Nanobody design against a bacterial DUF433 domain-containing protein

Target sequence: MQFARITTNPQKMGGVPCIRSLRIPVTTVFGMFADGMRDQEILQALPDLEAEDIQEVLQYVATTLRVNSEAQGLKEVVQQTVKETMNNVLKKEKITFLNL

Starting nanobody, numbered sequentially along the chain: QVQLQESGGGLVQTGGSLRLSCKASGRTFDILAVAWSRQAPGKQREFVASIRWEDSSTYYSGSVKGRFTVSRDNAKETVYLQMNDLKPEDSAVYYCAAYLVASDDSSDGRGKYWGRGTQVTVSS

Backbone model:
């Protein structure tokens, strides 16, 4: 799957996925969700982001988690932690969208 | 690498005030924003307030707006959360987090650092 707003450059920032040409890691945005922020609070804190960036981060993390789960690797502890965080974020986002 | 330490929690009566501190150390140039969140037993973590590092712009959740103020010290290594008119529903463990830019020096890729939290208990 192609993520037009997610860049990964092995020669920069240790190859971590970042948002567009910004130095903002995907995991920074995902961590904000995990801390209880919603789209609007994230955009206020990081005004260089766009709403579409945030949505693509969620899809990117979901896709990465699915691929890693299918590989059924030796890293299951790490995978389980990511899954738990992702489930909490998706639950909050769905509830928040319905209530807005 | 950035390290965070919360302090200032305690027991206070309804209507009282507390001031929480979040002291940042290490590579604070990498910080984009600092946020306070809280978690009460059996509840999900909830956003409280944030401050943008560049210009000190602030944002508040609806449940605390008008009662809480987030600020940054002249020393710029400490973020405060001034909590006024406290209510029993404000009782929680309060956490600060710093959100960082990516760095070539082997940042962990998460872009966030988390404190251990400080307990706030508001009695009726």
């Amino acid at each position: 799957m192609q993520f037009a707003r997610i860049t990964t450059n092995p020669q920069k920032m240790g190859g971590v996925p970042c948002i567009r040409s910004l130095r903002i890691p995907v995991t920074t945005v995902f961590g904000m969700f995990a801390d209880g922020m919603r789209d609007q609070e994230i955009l206020q804190a990081l005004p260089d982001l766009e709403a579409e960036d945030i949505q693509e981060v969620l899809q990117y993390v979901a896709t990465t988690l699915r691929v890693n789960s299918e590989a059924q690797g030796l890293k299951e502890v790490v995978q389980q932690t990511v899954k738990e965080t992702m489930n909490n974020v998706l639950k909050k986002e769905k509830i928040t969208f319905l209530n807005l | 690498q950035v390290q965070l330490q919360e302090s200032g929690g305690g027991l206070v009566q309804t209507g009282g005030s507390l001031r929480l501190s979040c002291k940042a150390s290490g590579r604070t140039f990498d910080i984009l924003a600092v946020a306070w969140s809280r978690q009460a037993p059996g509840k999900q973590r909830e956003f409280v307030a944030s401050i943008r590092w560049e210009d000190s712009s602030t944002y508040y959740s609806g449940s605390v707006k008008g009662r809480f103020t987030v600020s940054r010290d002249n020393a710029k290594e400490t973020v405060y959360l001034q909590m006024n008119d406290l209510k029993p529903e404000d009782s929680a463990v309060y956490y600060c987090a710093a959100y960082l830019v990516a760095s070539d020096d082997s940042s962990d890729g998460r872009g966030k650092y988390w404190g251990r939290g400080t307990q706030v208990t508001v009695s009726s």

All structures and binding outcomes here are computed predictions, not measurements.

The first variant is p.Tyr59Arg in CDR2, where the tyrosine rests against target Glu41 and Gln44. The modelled interface deteriorates. Arginine hydrogen-bonds to the Gln44 backbone but leaves Glu41, and binder Lys112 and Trp114 also lose packing. The nearby acid apparently offers no easy salt bridge.

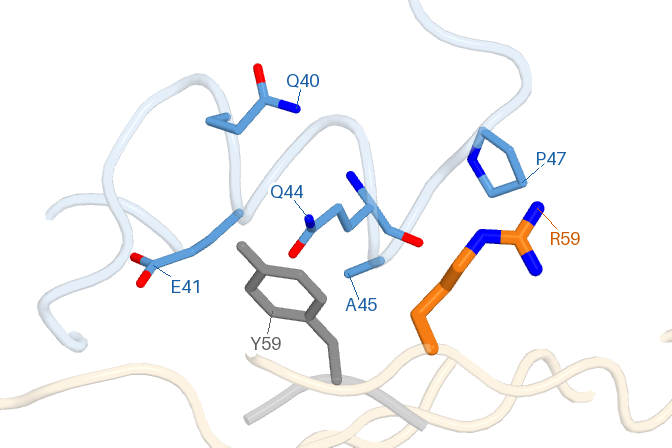
p.Tyr59Arg near target Glu41 and Gln44, with the old side chain gray, the new one orange and target residues blue. Dashes in these pictures mark polar contacts in a single prediction; only those that persist from model to model count as bonds in the text.

Again from the starting design, p.Arg52Gly+p.Lys112Asn replaces a CDR2 arginine lying on target Pro47 and a CDR3 lysine that touches target Gly31 and forms a salt bridge with Asp35. Predicted binding weakens. Gly52 has no lasting contact, and Asn112 only grazes target Thr27 and Gly31. Either loss could be responsible.

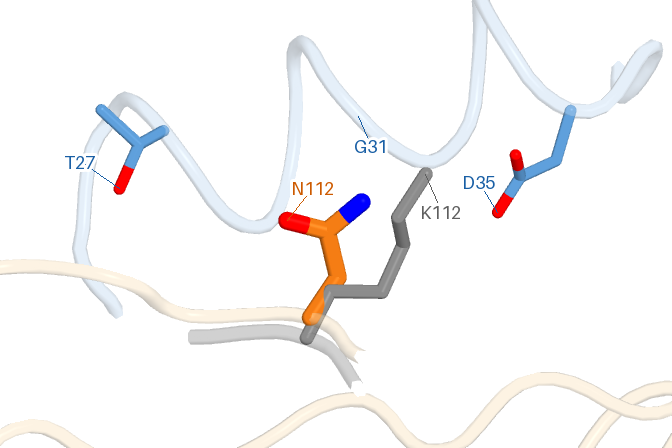
p.Lys112Asn with target Thr27, Gly31 and Asp35.

With p.Tyr59Trp, a larger ring replaces the tyrosine on target Glu41 and Gln44. The model predicts tighter binding, making this the best design so far. Tryptophan has the same partners and may simply cover them more fully.

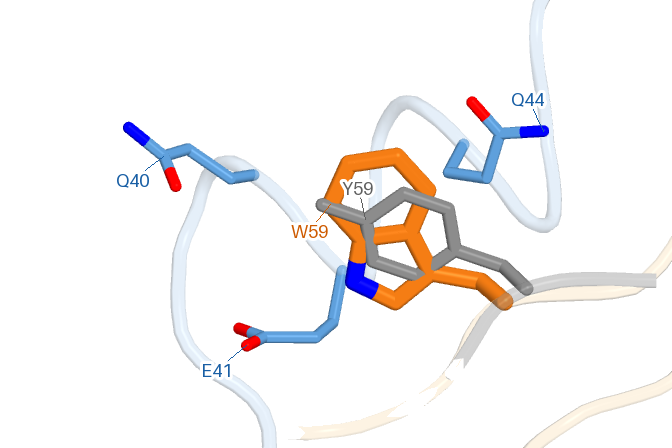
p.Tyr59Trp beside target Gln40, Glu41 and Gln44.

Next, p.Trp59Ser+p.Ala102Met changes that tryptophan and a CDR3 alanine, which packs against target Met13 and Pro25 and hydrogen-bonds through its backbone to Arg23. This variant is less likely to bind, by the model. Ser59 hydrogen-bonds to target Gln44 but leaves Glu41, while Met102 keeps the backbone bonds but leaves Met13. Both lose packing, so the cause is ambiguous.

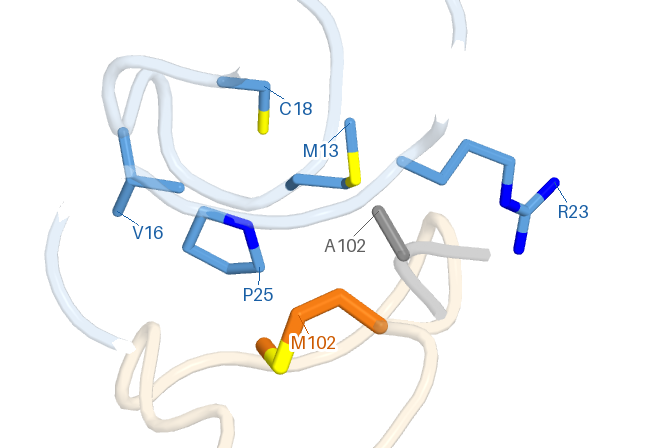
p.Ala102Met among target Met13, Arg23 and Pro25.

The mutation p.Ala35Leu enlarges a CDR1 residue that just brushes target Met37. It is predicted to destabilize the complex. Leucine finds no stable partner, and the nanobody shifts, gaining a salt bridge from its Arg52 to target Asp48 but losing packing on Asp35, Glu41 and the Arg52 contact with Pro47. The extra bulk probably disturbs how the binder sits.

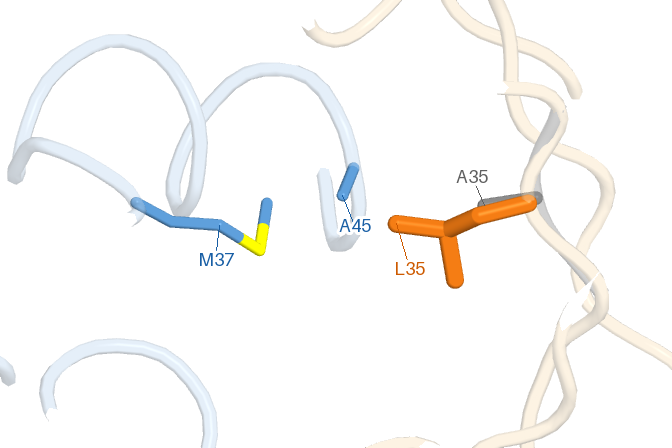
p.Ala35Leu near target Met37 and Ala45, with the old binder laid onto the new pose.

In the best design so far, Lys112 no longer holds a steady target contact, and p.Lys112Arg substitutes the other long basic side chain. The modelled interface improves, and the mutation is kept. Arginine lies against target Gly31, hydrogen-bonds to its backbone and forms a salt bridge with Asp35. Its branched guanidinium group plausibly serves both sites better than a single amine. Binder Asp104 also gains bonds to target Met13 and Arg23.

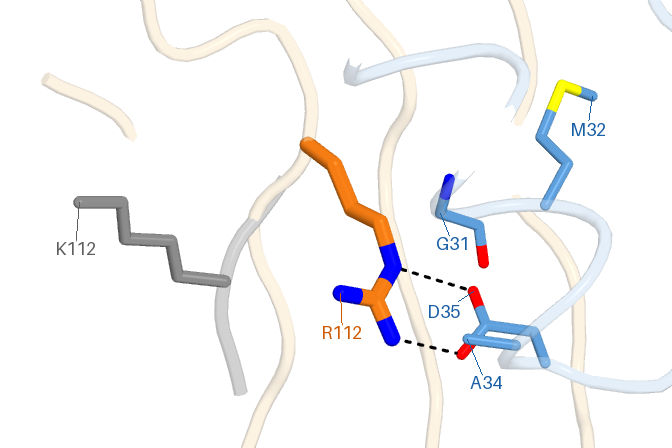
p.Lys112Arg by target Gly31 and Asp35, with the old binder laid onto the new pose.

That CDR3 aspartate, with its salt bridge to target Arg23 and backbone bond to Met13, is the site of p.Asp104Ser. The variant is predicted to bind more weakly. Serine hardly reaches either partner, and binder Ser106 loses its backbone bond to target Gly14. In this loop arrangement, the acid seems to act as an anchor.

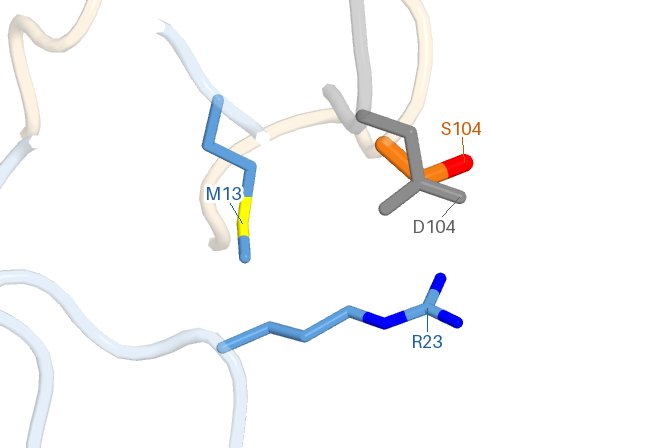
p.Asp104Ser with target Met13 and Arg23.

The variant p.Arg112Gly removes the side chain engaging target Gly31 and Asp35. The modelled interface deteriorates sharply. Glycine makes no steady contact, and binder Asp104 loses its bonds to target Met13 and Arg23. Binder Trp114 picks up Asp35, but that does not compensate. A side chain at 112 may help position the rest of CDR3.

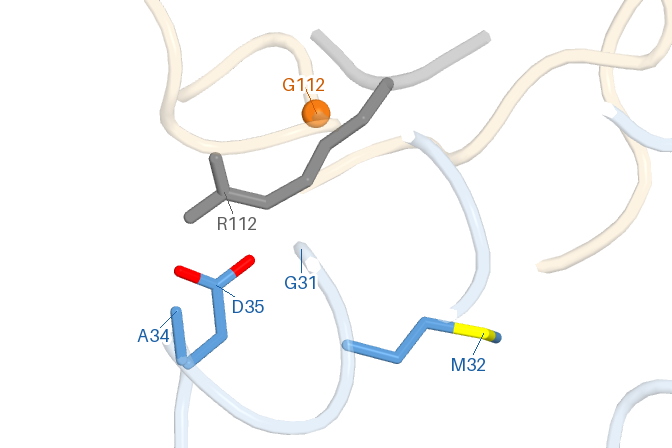
p.Arg112Gly opposite target Gly31 and Asp35.

In p.Leu32Ser+p.Glu54Arg, the CDR1 leucine being replaced packs on target Ile24 and Leu46, while the CDR2 glutamate has no steady partner. The pair is predicted to stabilize the complex, and both are carried forward. The new residues make only glancing contacts, Ser32 with target Ala45 and Leu46, and Arg54 with Pro47 and Asp48. CDR3 rearranges, however, so that Val101 packs on target Ile24 and Ser103 bonds through its backbone to Arg23. Removing the leucine may make room for this.

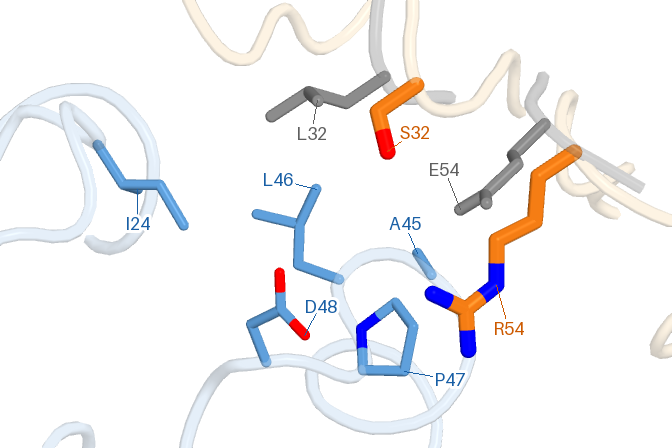
p.Leu32Ser+p.Glu54Arg near target Ile24, Leu46, Pro47 and Asp48.

Binder Trp59 now packs only on target Gln44, and p.Trp59Ser is tried alone. Predicted binding is essentially unchanged, so tryptophan stays. Serine merely skims target Glu41 and Gln44, suggesting that the ring matters less in this arrangement. Because the background differs, this does not prove that p.Ala102Met caused the earlier loss.

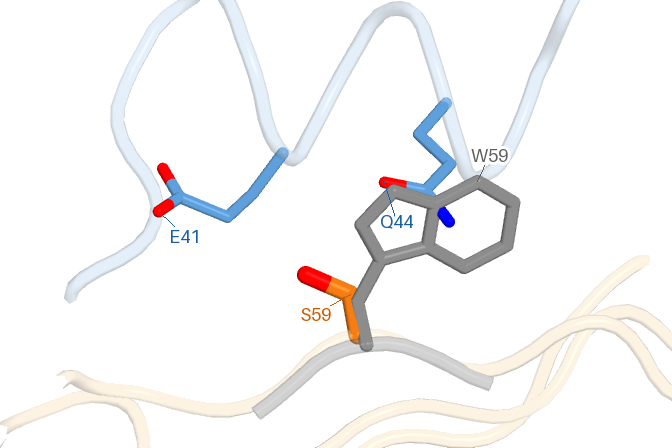
p.Trp59Ser with target Glu41 and Gln44.

The mutation p.Asp104Glu lengthens an acid that by now only brushes target Met13 and Arg23. The model sees little difference, and aspartate is retained. Glutamate is just as peripheral, so extra reach does not restore the salt bridge.

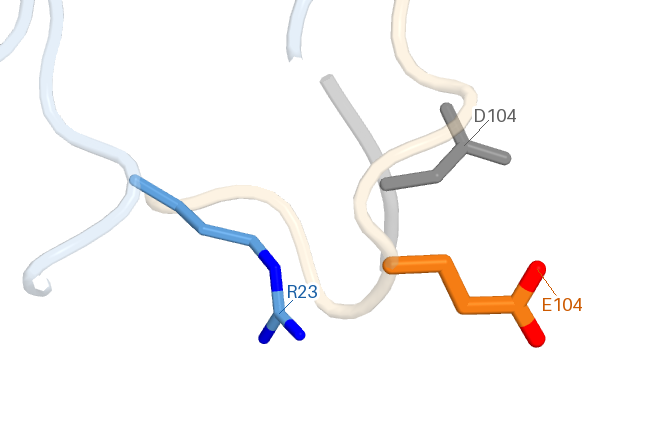
p.Asp104Glu beside target Arg23.

At the base of CDR3, p.Ala97Met replaces an alanine in faint contact with target Asp35. The variant is about as likely to bind, by the model, and is not adopted. Methionine packs against Asp35, but binder Tyr99 loses its contact with target Thr28, which may offset any gain.

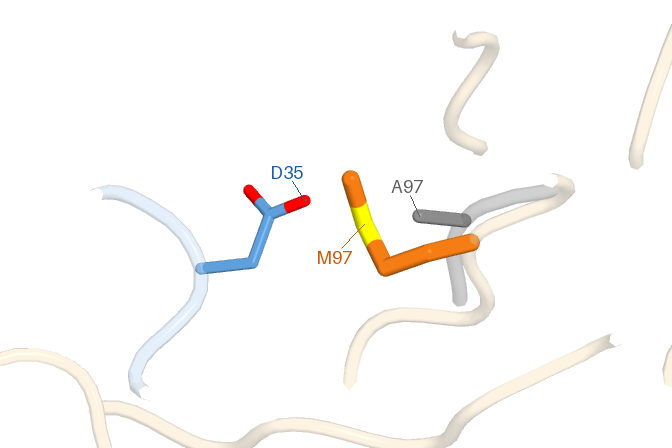
p.Ala97Met beside target Asp35.

The pair p.Arg52Tyr+p.Asp105Tyr alters two charged residues. Arg52 packs on target Pro47 and hydrogen-bonds to the Gln44 backbone, while Asp105 in CDR3 forms salt bridges with target Lys12 and Arg23 and a backbone bond with Met13. Predicted binding is far weaker. The model cannot place this binder reliably, so no new contacts can be described. Tyrosine cannot form those salt bridges, but the effects of the two mutations remain inseparable.

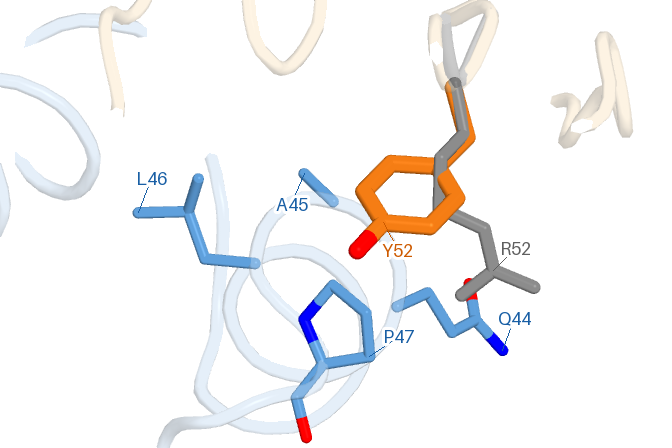
p.Arg52Tyr near target Gln44 and Pro47, with the variant laid onto the earlier design's pose.

With p.Gly111Tyr, a ring is added where CDR3 passes lightly over target Pro25 and Thr28. The complex is predicted to be much less stable. Tyrosine packs on target Val16 and Pro25, but binder Val101 leaves Ile24, Ser103 loses its bond to Arg23, and Asp105 stops packing on Lys12. The ring appears to make its contacts at the expense of the loop's fit.

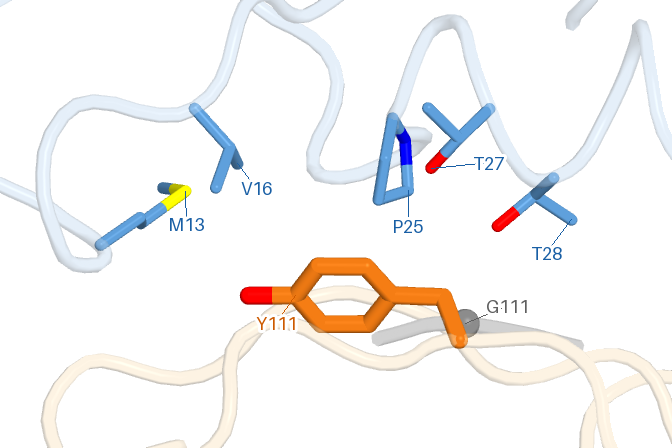
p.Gly111Tyr among target Val16, Pro25 and Thr28, with the old binder laid onto the new pose.

The reversion p.Arg54Glu removes an arginine that grazes target Pro47 and Asp48. The modelled interface holds level, and arginine stays. Glutamate has no steady partner, so charge seems unimportant here. This points to p.Leu32Ser as the main source of the pair's earlier gain.

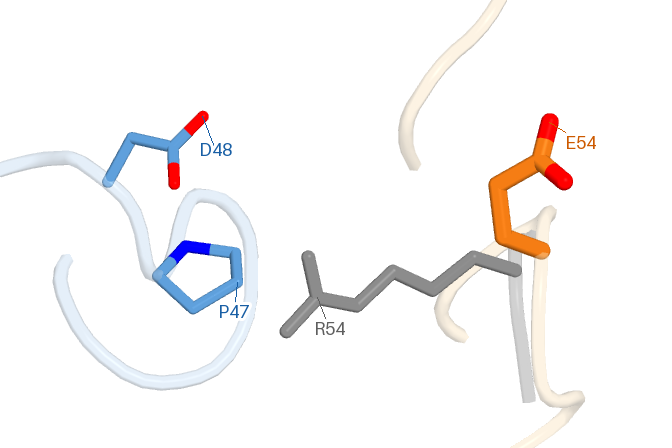
p.Arg54Glu near target Pro47 and Asp48.

On the present background, p.Asp104Ser replaces an aspartate only loosely touching target Met13 and Arg23. This time predicted binding scarcely moves, and the design is left as it is. Serine makes the same faint contacts. Binder Asp105 now supplies the bonds that Asp104 once made, which probably explains why the same mutation has a different outcome.

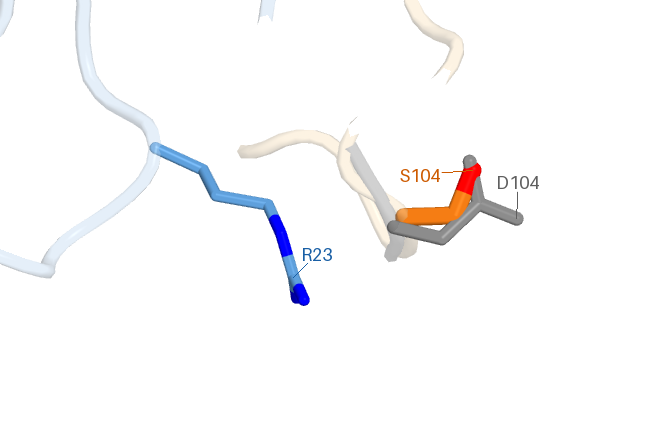
p.Asp104Ser beside target Arg23.

The variant p.Arg112His exchanges the arginine bonded to target Gly31 and Asp35 for a shorter polar ring. The model predicts similar binding, and arginine is kept. Histidine still packs on Gly31 and hydrogen-bonds to Asp35. Spanning both residues therefore seems to matter more than carrying a full positive charge.

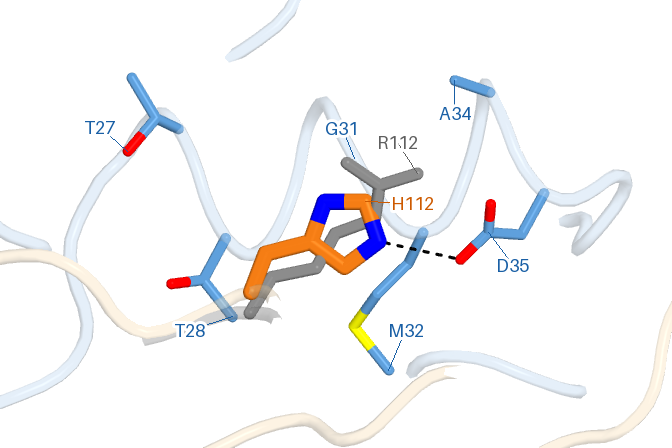
p.Arg112His with target Gly31 and Asp35.

In p.Trp59Gln, an amide replaces the ring resting on target Gln44. The modelled interface is comparable, and tryptophan remains. Glutamine packs on target Glu41 and Gln44 and hydrogen-bonds to the backbone of the first and to the second. Since serine also does about as well, the position appears tolerant on this background.

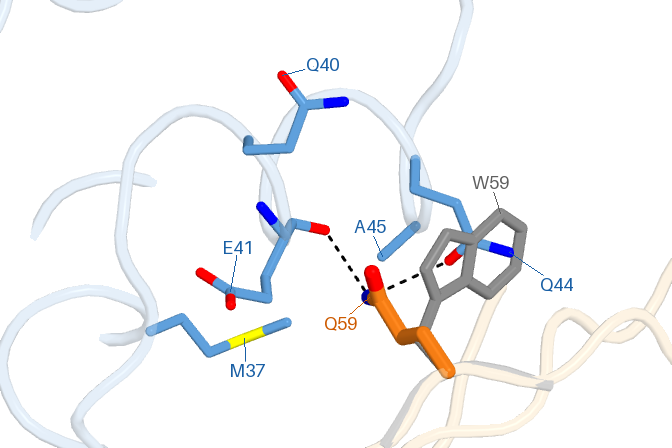
p.Trp59Gln by target Glu41 and Gln44, with the old binder laid onto the new pose.

The best design overall carries p.Leu32Ser+p.Glu54Arg+p.Tyr59Trp+p.Lys112Arg. It is predicted to bind far more tightly than the starting nanobody, with a confidently modelled interface.

Final sequence: QVQLQESGGGLVQTGGSLRLSCKASGRTFDISAVAWSRQAPGKQREFVASIRWRDSSTWYSGSVKGRFTVSRDNAKETVYLQMNDLKPEDSAVYYCAAYLVASDDSSDGRGRYWGRGTQVTVSS

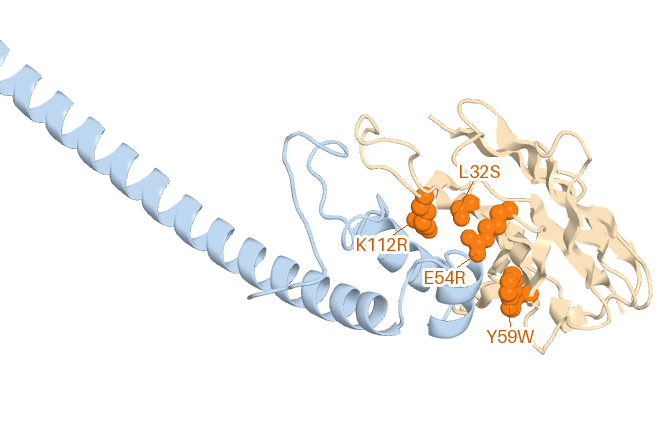
The final complex, with the target pale blue, the binder pale orange and side chains that differ from the start as orange spheres.

The predictions favor a binder that surrounds target Asp35. Position 112 does best with arginine or histidine, which pack on target Gly31 and bond to Asp35. Binder Arg45 adds a salt bridge to that acid, Tyr99 hydrogen-bonds to it while covering target Thr28, Met32 and Met37, and Phe47 lies over Gly36, Met37 and Glu41. These three persist from the start, though none is tested by mutation.

The predictions also favor a CDR3 fitted closely to the target's loops, with Val101 on Ile24, backbone bonds to Met13, Gly14 and Arg23, and an acid facing Arg23. In the final design that acid is Asp105, which also reaches target Lys12. A small residue at binder position 32 seems to allow this fit. Tryptophan at 59 helps early, but positions 54, 59 and 104 all accept substitutions in the final arrangement.

The model disfavors bulk at binder positions 35 and 111, glycine at 112 and, on the starting background, arginine at 59. Arg52 and Asp105 are safest retained, although each is changed only as part of a pair.